Engineer: The target is an archaeal WD40 repeat domain-containing protein: MRQFRAVIRSLVTQYGTLVALDDASIIWKQKGEREKRLKITAQASVILGLIGPNGRINRVVIGDDYGGISFVSIPKMELIERFVVGDSRIRSLCCSSISGESILVGCEDGKVHMVGQNVPNNVVTLFELEGPASALRVEGTVLHIHQGWDRKVVDWMGENTLLATV

The starting binder is a nanobody, numbered sequentially along its chain: QVQLVESGGGLVQAGGTLKLSCAASGSISSINVMAWYRQAPGKQRELVASIFPNDYTEYADSVKGRFTISKDNAENTLYLRMNSLKPEDTAVYYCKALRTRRGNFYTYWGQGTQVTVSS

The two are predicted to dock like this:
Amino acid sequence: MRQFRAVIRSLVTQYGTLVALDDASIIWKQKGEREKRLKITAQASVILGLIGPNGRINRVVIGDDYGGISFVSIPKMELIERFVVGDSRIRSLCCSSISGESILVGCEDGKVHMVGQNVPNNVVTLFELEGPASALRVEGTVLHIHQGWDRKVVDWMGENTLLATV
Amino acid sequence: QVQLVESGGGLVQAGGTLKLSCAASGSISSINVMAWYRQAPGKQRELVASIFPNDYTEYADSVKGRFTISKDNAENTLYLRMNSLKPEDTAVYYCKALRTRRGNFYTYWGQGTQVTVSS
Repeated sequence: MRQFRAVIRSLVTQYGTLVALDDASIIWKQKGEREKRLKITAQASVILGLIGPNGRINRVVIGDDYGGISFVSIPKMELIERFVVGDSRIRSLCCSSISGESILVGCEDGKVHMVGQNVPNNVVTLFELEGPASALRVEGTVLHIHQGWDRKVVDWMGENTLLATV
Repeated sequence: QVQLVESGGGLVQAGGTLKLSCAASGSISSINVMAWYRQAPGKQRELVASIFPNDYTEYADSVKGRFTISKDNAENTLYLRMNSLKPEDTAVYYCKALRTRRGNFYTYWGQGTQVTVSS
């Protein structure tokens, strides 16, 4: 068996880079520091960076191919929480509110969920689209949902902070 | 189609309490998100509180700990209990509902109810 590992996703920040490999490993690379590694339960499909109080990205949200959502601290590379929204590949992630208390999750099966520590049972299904949301973005009071060439615009709440995206 | 009618506004002294109601003409159990907004004179409308499926709630920082959003599906009514009111809470308060049906999104707004907080 060959031990080559392909990079599937990456997130570049001001002070380091998170790299997701095809074996479900994620690696934090920072100049002058030893590499840190964490393994999640399935191959990453999308990564969202969350900006902390110091203006740096200090947490990442990782969606995987089988409905897993992992919150991981950086640079420590520690699993904070993991939620499961189903068994469908995660296609898109965005913050649902200014505070970042919850994350919107778009899945291959067309469902859009809200996940978070304060969410009842940590997961609620908000709505179901007739096809997958390939991108989700909150801009001002508007939620943009992309489905291939189509774009839906929803009167939404809260203004999203600028975050690193997929 | 859903119609929303707010009530319960009025004049209150600072530190006081009010409870706003938003009566819906149709069932709210099938509505994906409900929320309260407010608009003070000369300002943009701002989100105050939201309620999501399974009674998950979120609040603007300015009202957190003082305001409580809730709903009663049997009465088809959304509520906002406002405690420790401040003059800066003076605004017209609006009820909003977001419904999805067959992949489409429908937004409904009430007419608003005035809340005035005197110092």

Analyst: Every structure and outcome here is a computed prediction, with no laboratory measurement behind it.

Engineer: The first mutant is Tyr56Asn, in the binder's CDR2. The tyrosine lies against the target's Met114, Asn118, Val119 and Pro120. What happens?

Analyst: Predicted binding is greatly reduced. The mutant has no reliably modelled position on the target, so its contacts are unknown. Asparagine is probably too small and polar to cover the surface that the ring covers.

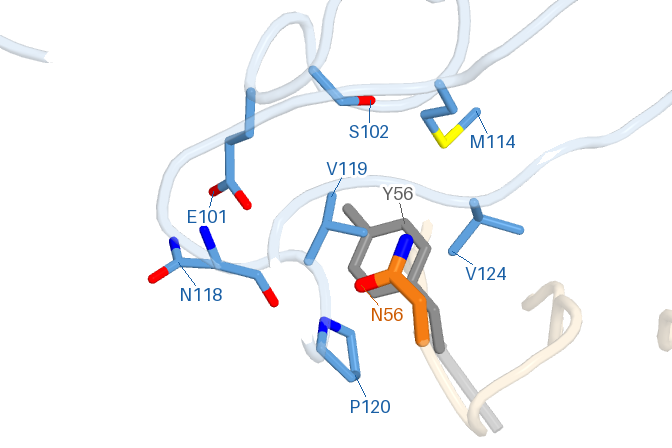
Tyr56Asn, with the old side chain gray, the new one orange and target residues blue, including Met114, Asn118, Val119 and Pro120. Each close-up shows one of several predicted models, with close polar atoms joined by dashes; the description keeps to bonds found in a majority of the models.

Engineer: What about Thr100Val in CDR3, where the threonine rests on the target's Phe127?

Analyst: That brings a predicted gain and becomes the running best. Valine rests on the same ring. It is about the size of threonine but has a methyl in place of the hydroxyl, which likely suits this nonpolar neighbour better.

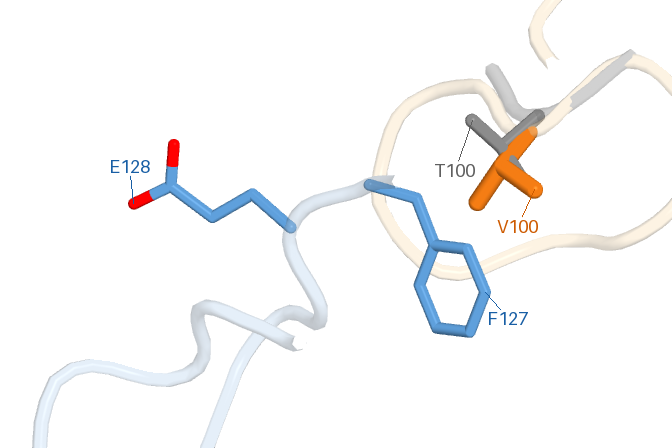
Thr100Val beside the target's Phe127 and Glu128.

Engineer: With Val100 carried forward, how does Phe52Trp fare? This CDR2 phenylalanine touches the target's Met114, Leu126 and Met157.

Analyst: The predicted loss is large, and no dependable arrangement of the complex emerges. Tryptophan is still aromatic, but its double ring may be too bulky for the space among those hydrophobic side chains.

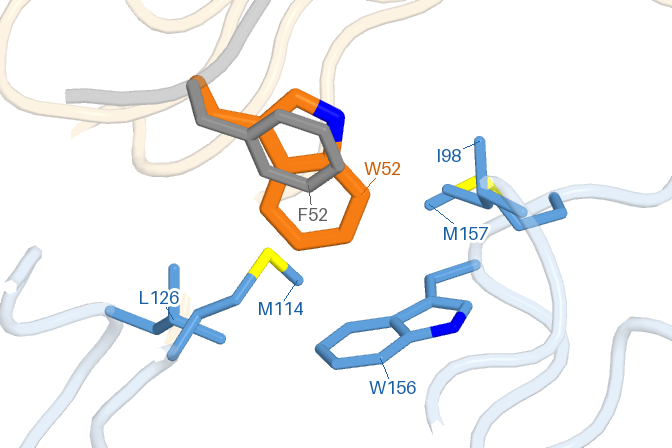
Phe52Trp among the target's Met114, Leu126, Trp156 and Met157.

Engineer: Tyr56Ser replaces the ring that covers the target's Met114 and the loop from Asn118 to Pro120. What is the result?

Analyst: Predicted binding falls sharply, and the binder cannot be placed with confidence. Serine offers a hydroxyl without tyrosine's reach or broad face, which suggests that a hydroxyl alone is not enough here.

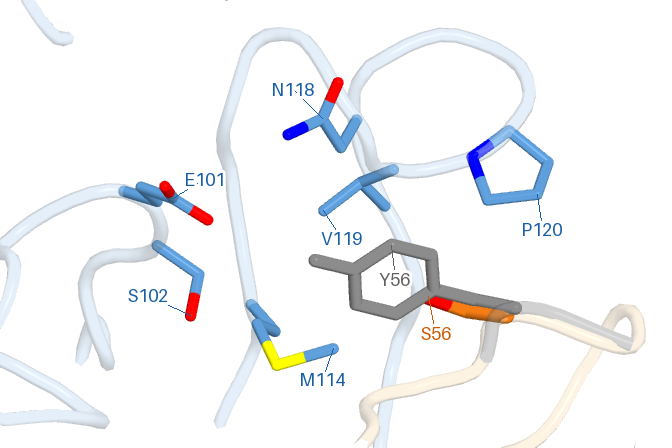
Tyr56Ser with the target's Met114, Asn118, Val119 and Pro120.

Engineer: In CDR1, Asn32 hydrogen-bonds to the backbone of the target's Leu126. What does Asn32Ala do?

Analyst: It reduces predicted binding. Alanine only grazes the target's Leu126 and Phe127, and its methyl group cannot form a hydrogen bond. The asparagine amide probably helps fasten CDR1 to that target strand.

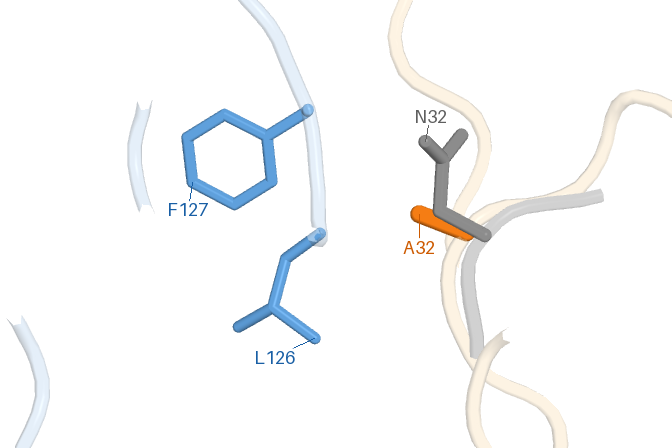
Asn32Ala next to the target's Leu126 and Phe127.

Engineer: And Gly103Asn, in CDR3? The glycine just brushes the target's Glu128, Leu129, Glu130 and Lys152.

Analyst: Predicted binding is improved, making this the running best. Asparagine hydrogen-bonds to the target's Gln147 and the backbone of Glu130, and lies against Glu130 and Lys152. Elsewhere, the binder's Asn32 and Leu98 now meet the target's Phe127, and the binder's Phe52 meets the target's Trp156. The amide seems to reach polar partners that glycine leaves unused, perhaps settling the neighbouring interface too.

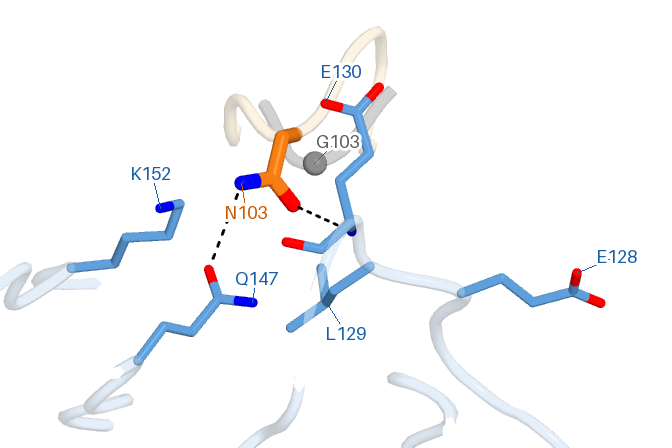
Gly103Asn near the target's Glu130, Gln147 and Lys152.

Engineer: The binder now carries Val100 and Asn103, and its Phe52 sits against the target's Met114, Trp156 and Met157. What comes of Phe52Val?

Analyst: A large predicted loss. Valine touches the target's Leu126 instead of those partners, and the binder's Asn32 and Leu98 slip off the target's Phe127. A short, branched side chain probably cannot fill the space the ring leaves.

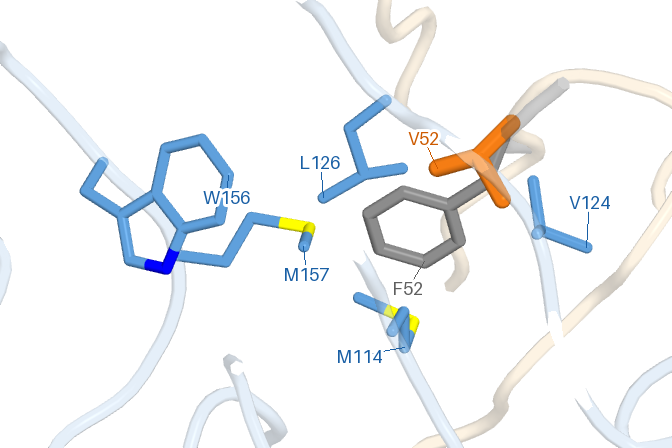
Phe52Val with the target's Met114, Leu126, Trp156 and Met157.

Engineer: In CDR3, Phe105 nestles among the target's Phe127, Leu129, Ile145, Lys152 and Val154. How does Phe105Leu compare?

Analyst: Predicted binding is much reduced. Leucine keeps those neighbours except Leu129. The salt bridge from the binder's Lys96 to the target's Asp155 also disappears, as does the packing of the binder's Asn32 and Leu98 on the target's Phe127. The full ring may both fill this site and brace the residues around it.

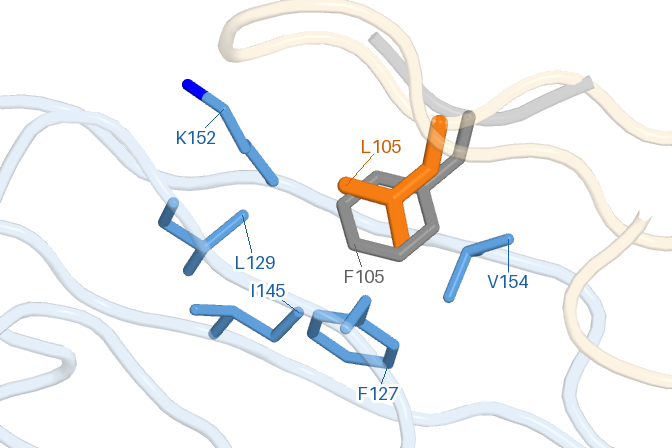
Phe105Leu amid the target's Phe127, Leu129, Ile145, Lys152 and Val154.

Engineer: What about Asn103Ser? The asparagine bonds to the target's Gln147 and Glu130 backbone, and leans on Glu130 and Lys152.

Analyst: There is a predicted loss. Serine preserves the backbone hydrogen bond but gives up the bond to Gln147 and the packing. The contacts that appear elsewhere with Asn103 vanish as well, so the longer amide seems to offer more than a backbone bond alone.

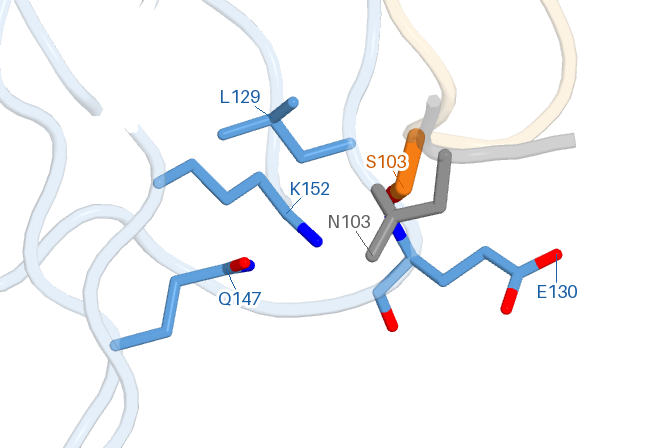
Asn103Ser beside the target's Leu129, Glu130, Gln147 and Lys152.

Engineer: Tyr59Phe removes a hydroxyl from a CDR2 residue that hardly reaches the target's Ser99. What is the effect?

Analyst: Predicted binding is essentially unchanged, and the running best keeps tyrosine. Phenylalanine makes no consistent contact with the target, so the hydroxyl probably contributes little at this edge of the interface.

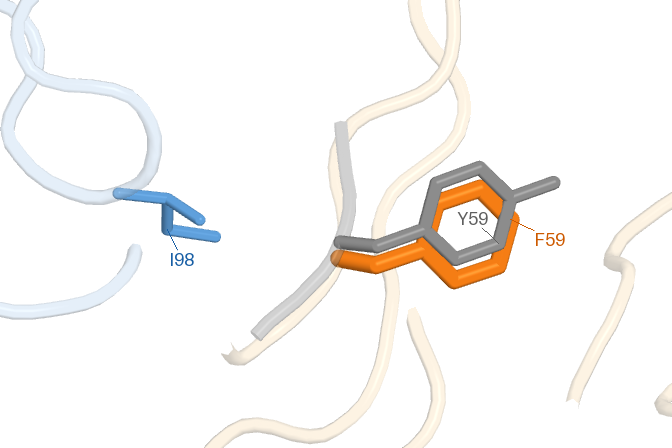
Tyr59Phe with the target's Ile98.

Engineer: Also in CDR2, Glu58 hydrogen-bonds to the target's Ser102 and lies near the target's Glu101, another negative charge. How does Glu58Gln turn out?

Analyst: Predicted binding is reduced, even though the like-charge pairing is gone. Glutamine bonds to the backbone of the target's Glu159 instead of to Ser102. Some new contacts form elsewhere, but the binder's Tyr37 loses its bond to the target's Trp156 backbone, and the binder's Lys96 loses its bonds to the backbone of Asp155 and Trp156. That rearrangement may cost more than removing the repulsion saves.

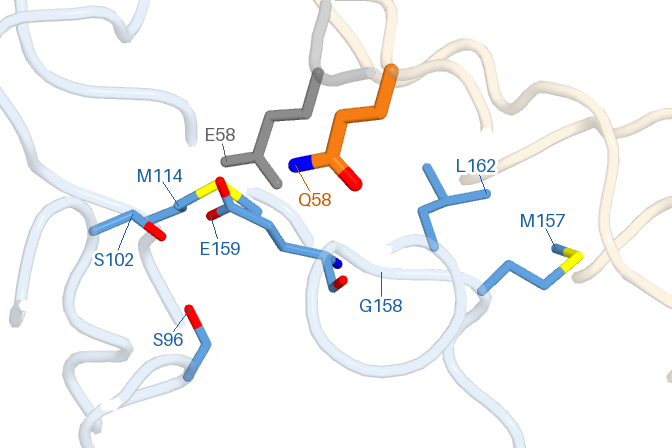
Glu58Gln near the target's Ser102, Met157, Gly158 and Glu159.

Engineer: In the running best, Tyr56 contacts the target's Ser102, Met114, Asn118, Val119 and Pro120. What does Tyr56Met give?

Analyst: It gives a steep predicted loss. Methionine still reaches Met114, Val119 and Pro120, but not the polar Ser102 and Asn118. Together with the asparagine and serine mutants, this suggests that the site favors a broad aromatic side chain able to span both nonpolar and polar surface.

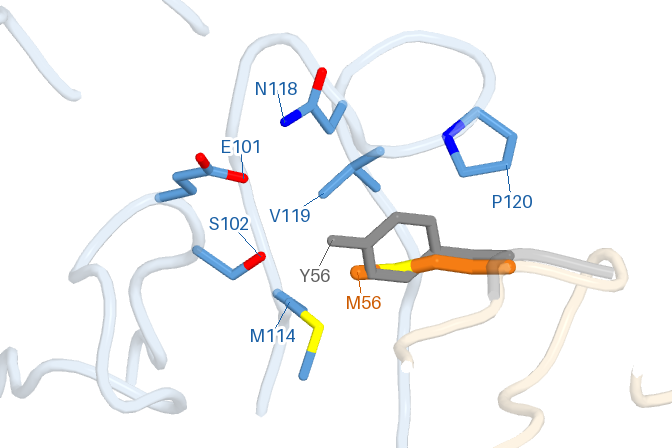
Tyr56Met with the target's Ser102, Met114, Asn118, Val119 and Pro120.

Engineer: And Leu98Met in CDR3? The leucine fits against the target's Phe127, Val154, Trp156 and Met157.

Analyst: This replacement reduces predicted binding. Of those partners, methionine retains only Trp156, and the binder's Lys96 loses its bond to the target's Asp155 backbone. Both side chains are hydrophobic, so leucine's branched shape probably fits better than a flexible, unbranched chain.

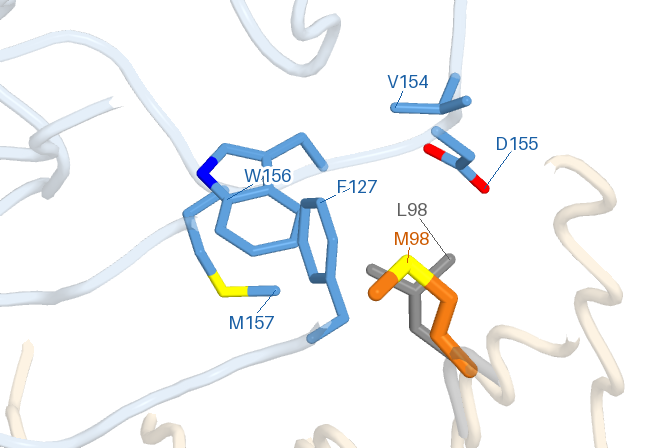
Leu98Met among the target's Phe127, Val154, Trp156 and Met157.

Engineer: Phe52Ile puts isoleucine where the ring meets the target's Met114, Trp156 and Met157. What follows?

Analyst: Predicted binding is strongly reduced. Isoleucine keeps Met114 but otherwise touches the target's Val124 and Leu126. The binder's Tyr56 also loses the target's Asn118, and the binder's Glu58 its bond to the target's Ser102. With tryptophan, valine and isoleucine all faring poorly, the site appears to depend on phenylalanine's particular size and flat shape.

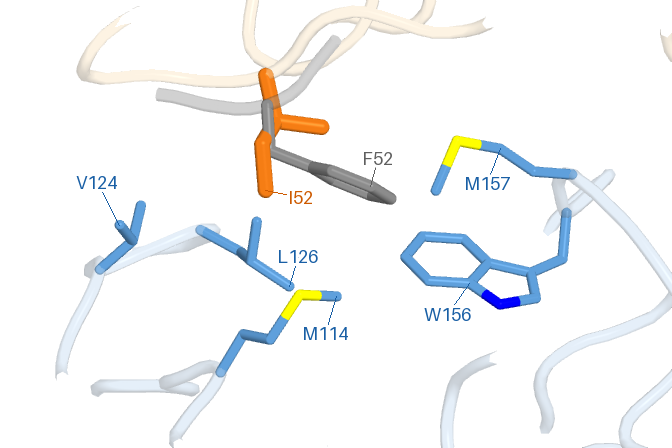
Phe52Ile beside the target's Met114, Val124, Leu126, Trp156 and Met157.

Engineer: Phe105Tyr adds a hydroxyl to the ring surrounded by the target's Phe127, Leu129, Ile145, Lys152 and Val154. How does it fare?

Analyst: The result is a large predicted loss, with no trustworthy complex from which to read contacts. The hydroxyl may crowd this mostly nonpolar site, or be buried without a hydrogen-bond partner. As with leucine, a close fit seems to matter.

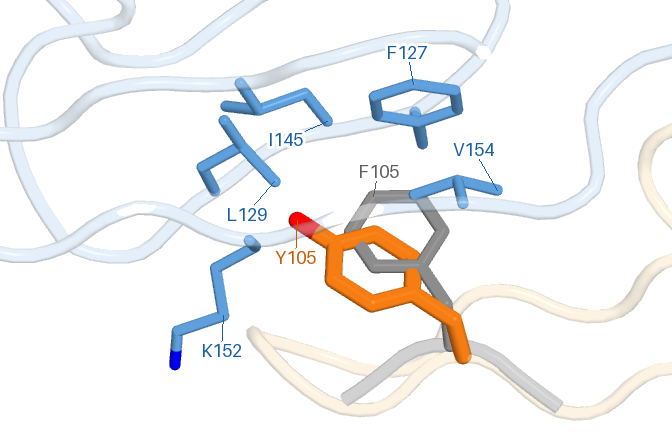
Phe105Tyr with the target's Phe127, Leu129, Ile145, Lys152 and Val154.

Engineer: Which design is best overall?

Analyst: The one carrying Thr100Val and Gly103Asn. Its predicted binding is greatly improved over the start, and its interface is modelled with confidence. Its sequence is: QVQLVESGGGLVQAGGTLKLSCAASGSISSINVMAWYRQAPGKQRELVASIFPNDYTEYADSVKGRFTISKDNAENTLYLRMNSLKPEDTAVYYCKALRVRRNNFYTYWGQGTQVTVSS

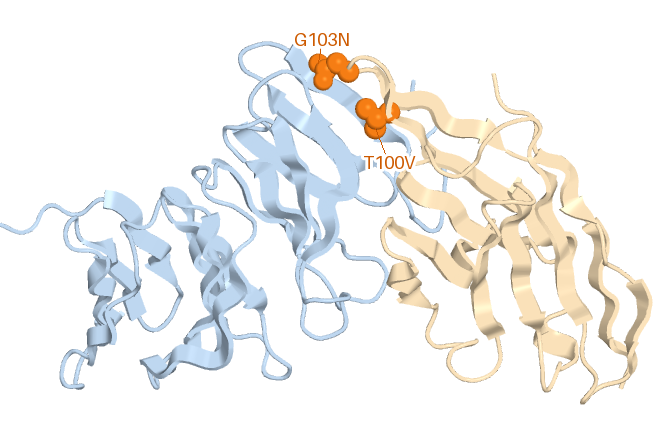
The whole final complex, with the target pale blue, the binder pale orange and the Thr100Val and Gly103Asn side chains as orange spheres.

Engineer: What does this target want from a binder?

Analyst: The predictions favor closely fitted aromatic rings: the binder's Phe52 against the target's Met114, Trp156 and Met157, its Tyr56 across the target's Met114 and Asn118 to Pro120 loop, and its Phe105 among the target's Phe127, Leu129, Ile145 and Val154. Branched hydrophobic side chains, the binder's Leu98 and Val100, suit the surface around the target's Phe127.

They also favor polar groups that reach the target's backbone. The binder's Asn32 bonds to Leu126 in this way, and its Asn103 bonds to Glu130 while also engaging the target's Gln147. The binder's Tyr37 and Lys96 bond along the target's Asp155 and Trp156, though no mutant tests them directly. At binder position 58, glutamate is preferred to glutamine despite the nearby negative charge.

The predictions argue against shrinking any of the key rings, enlarging those at binder positions 52 and 105, shortening the asparagines at 32 and 103, or trading leucine for methionine at 98.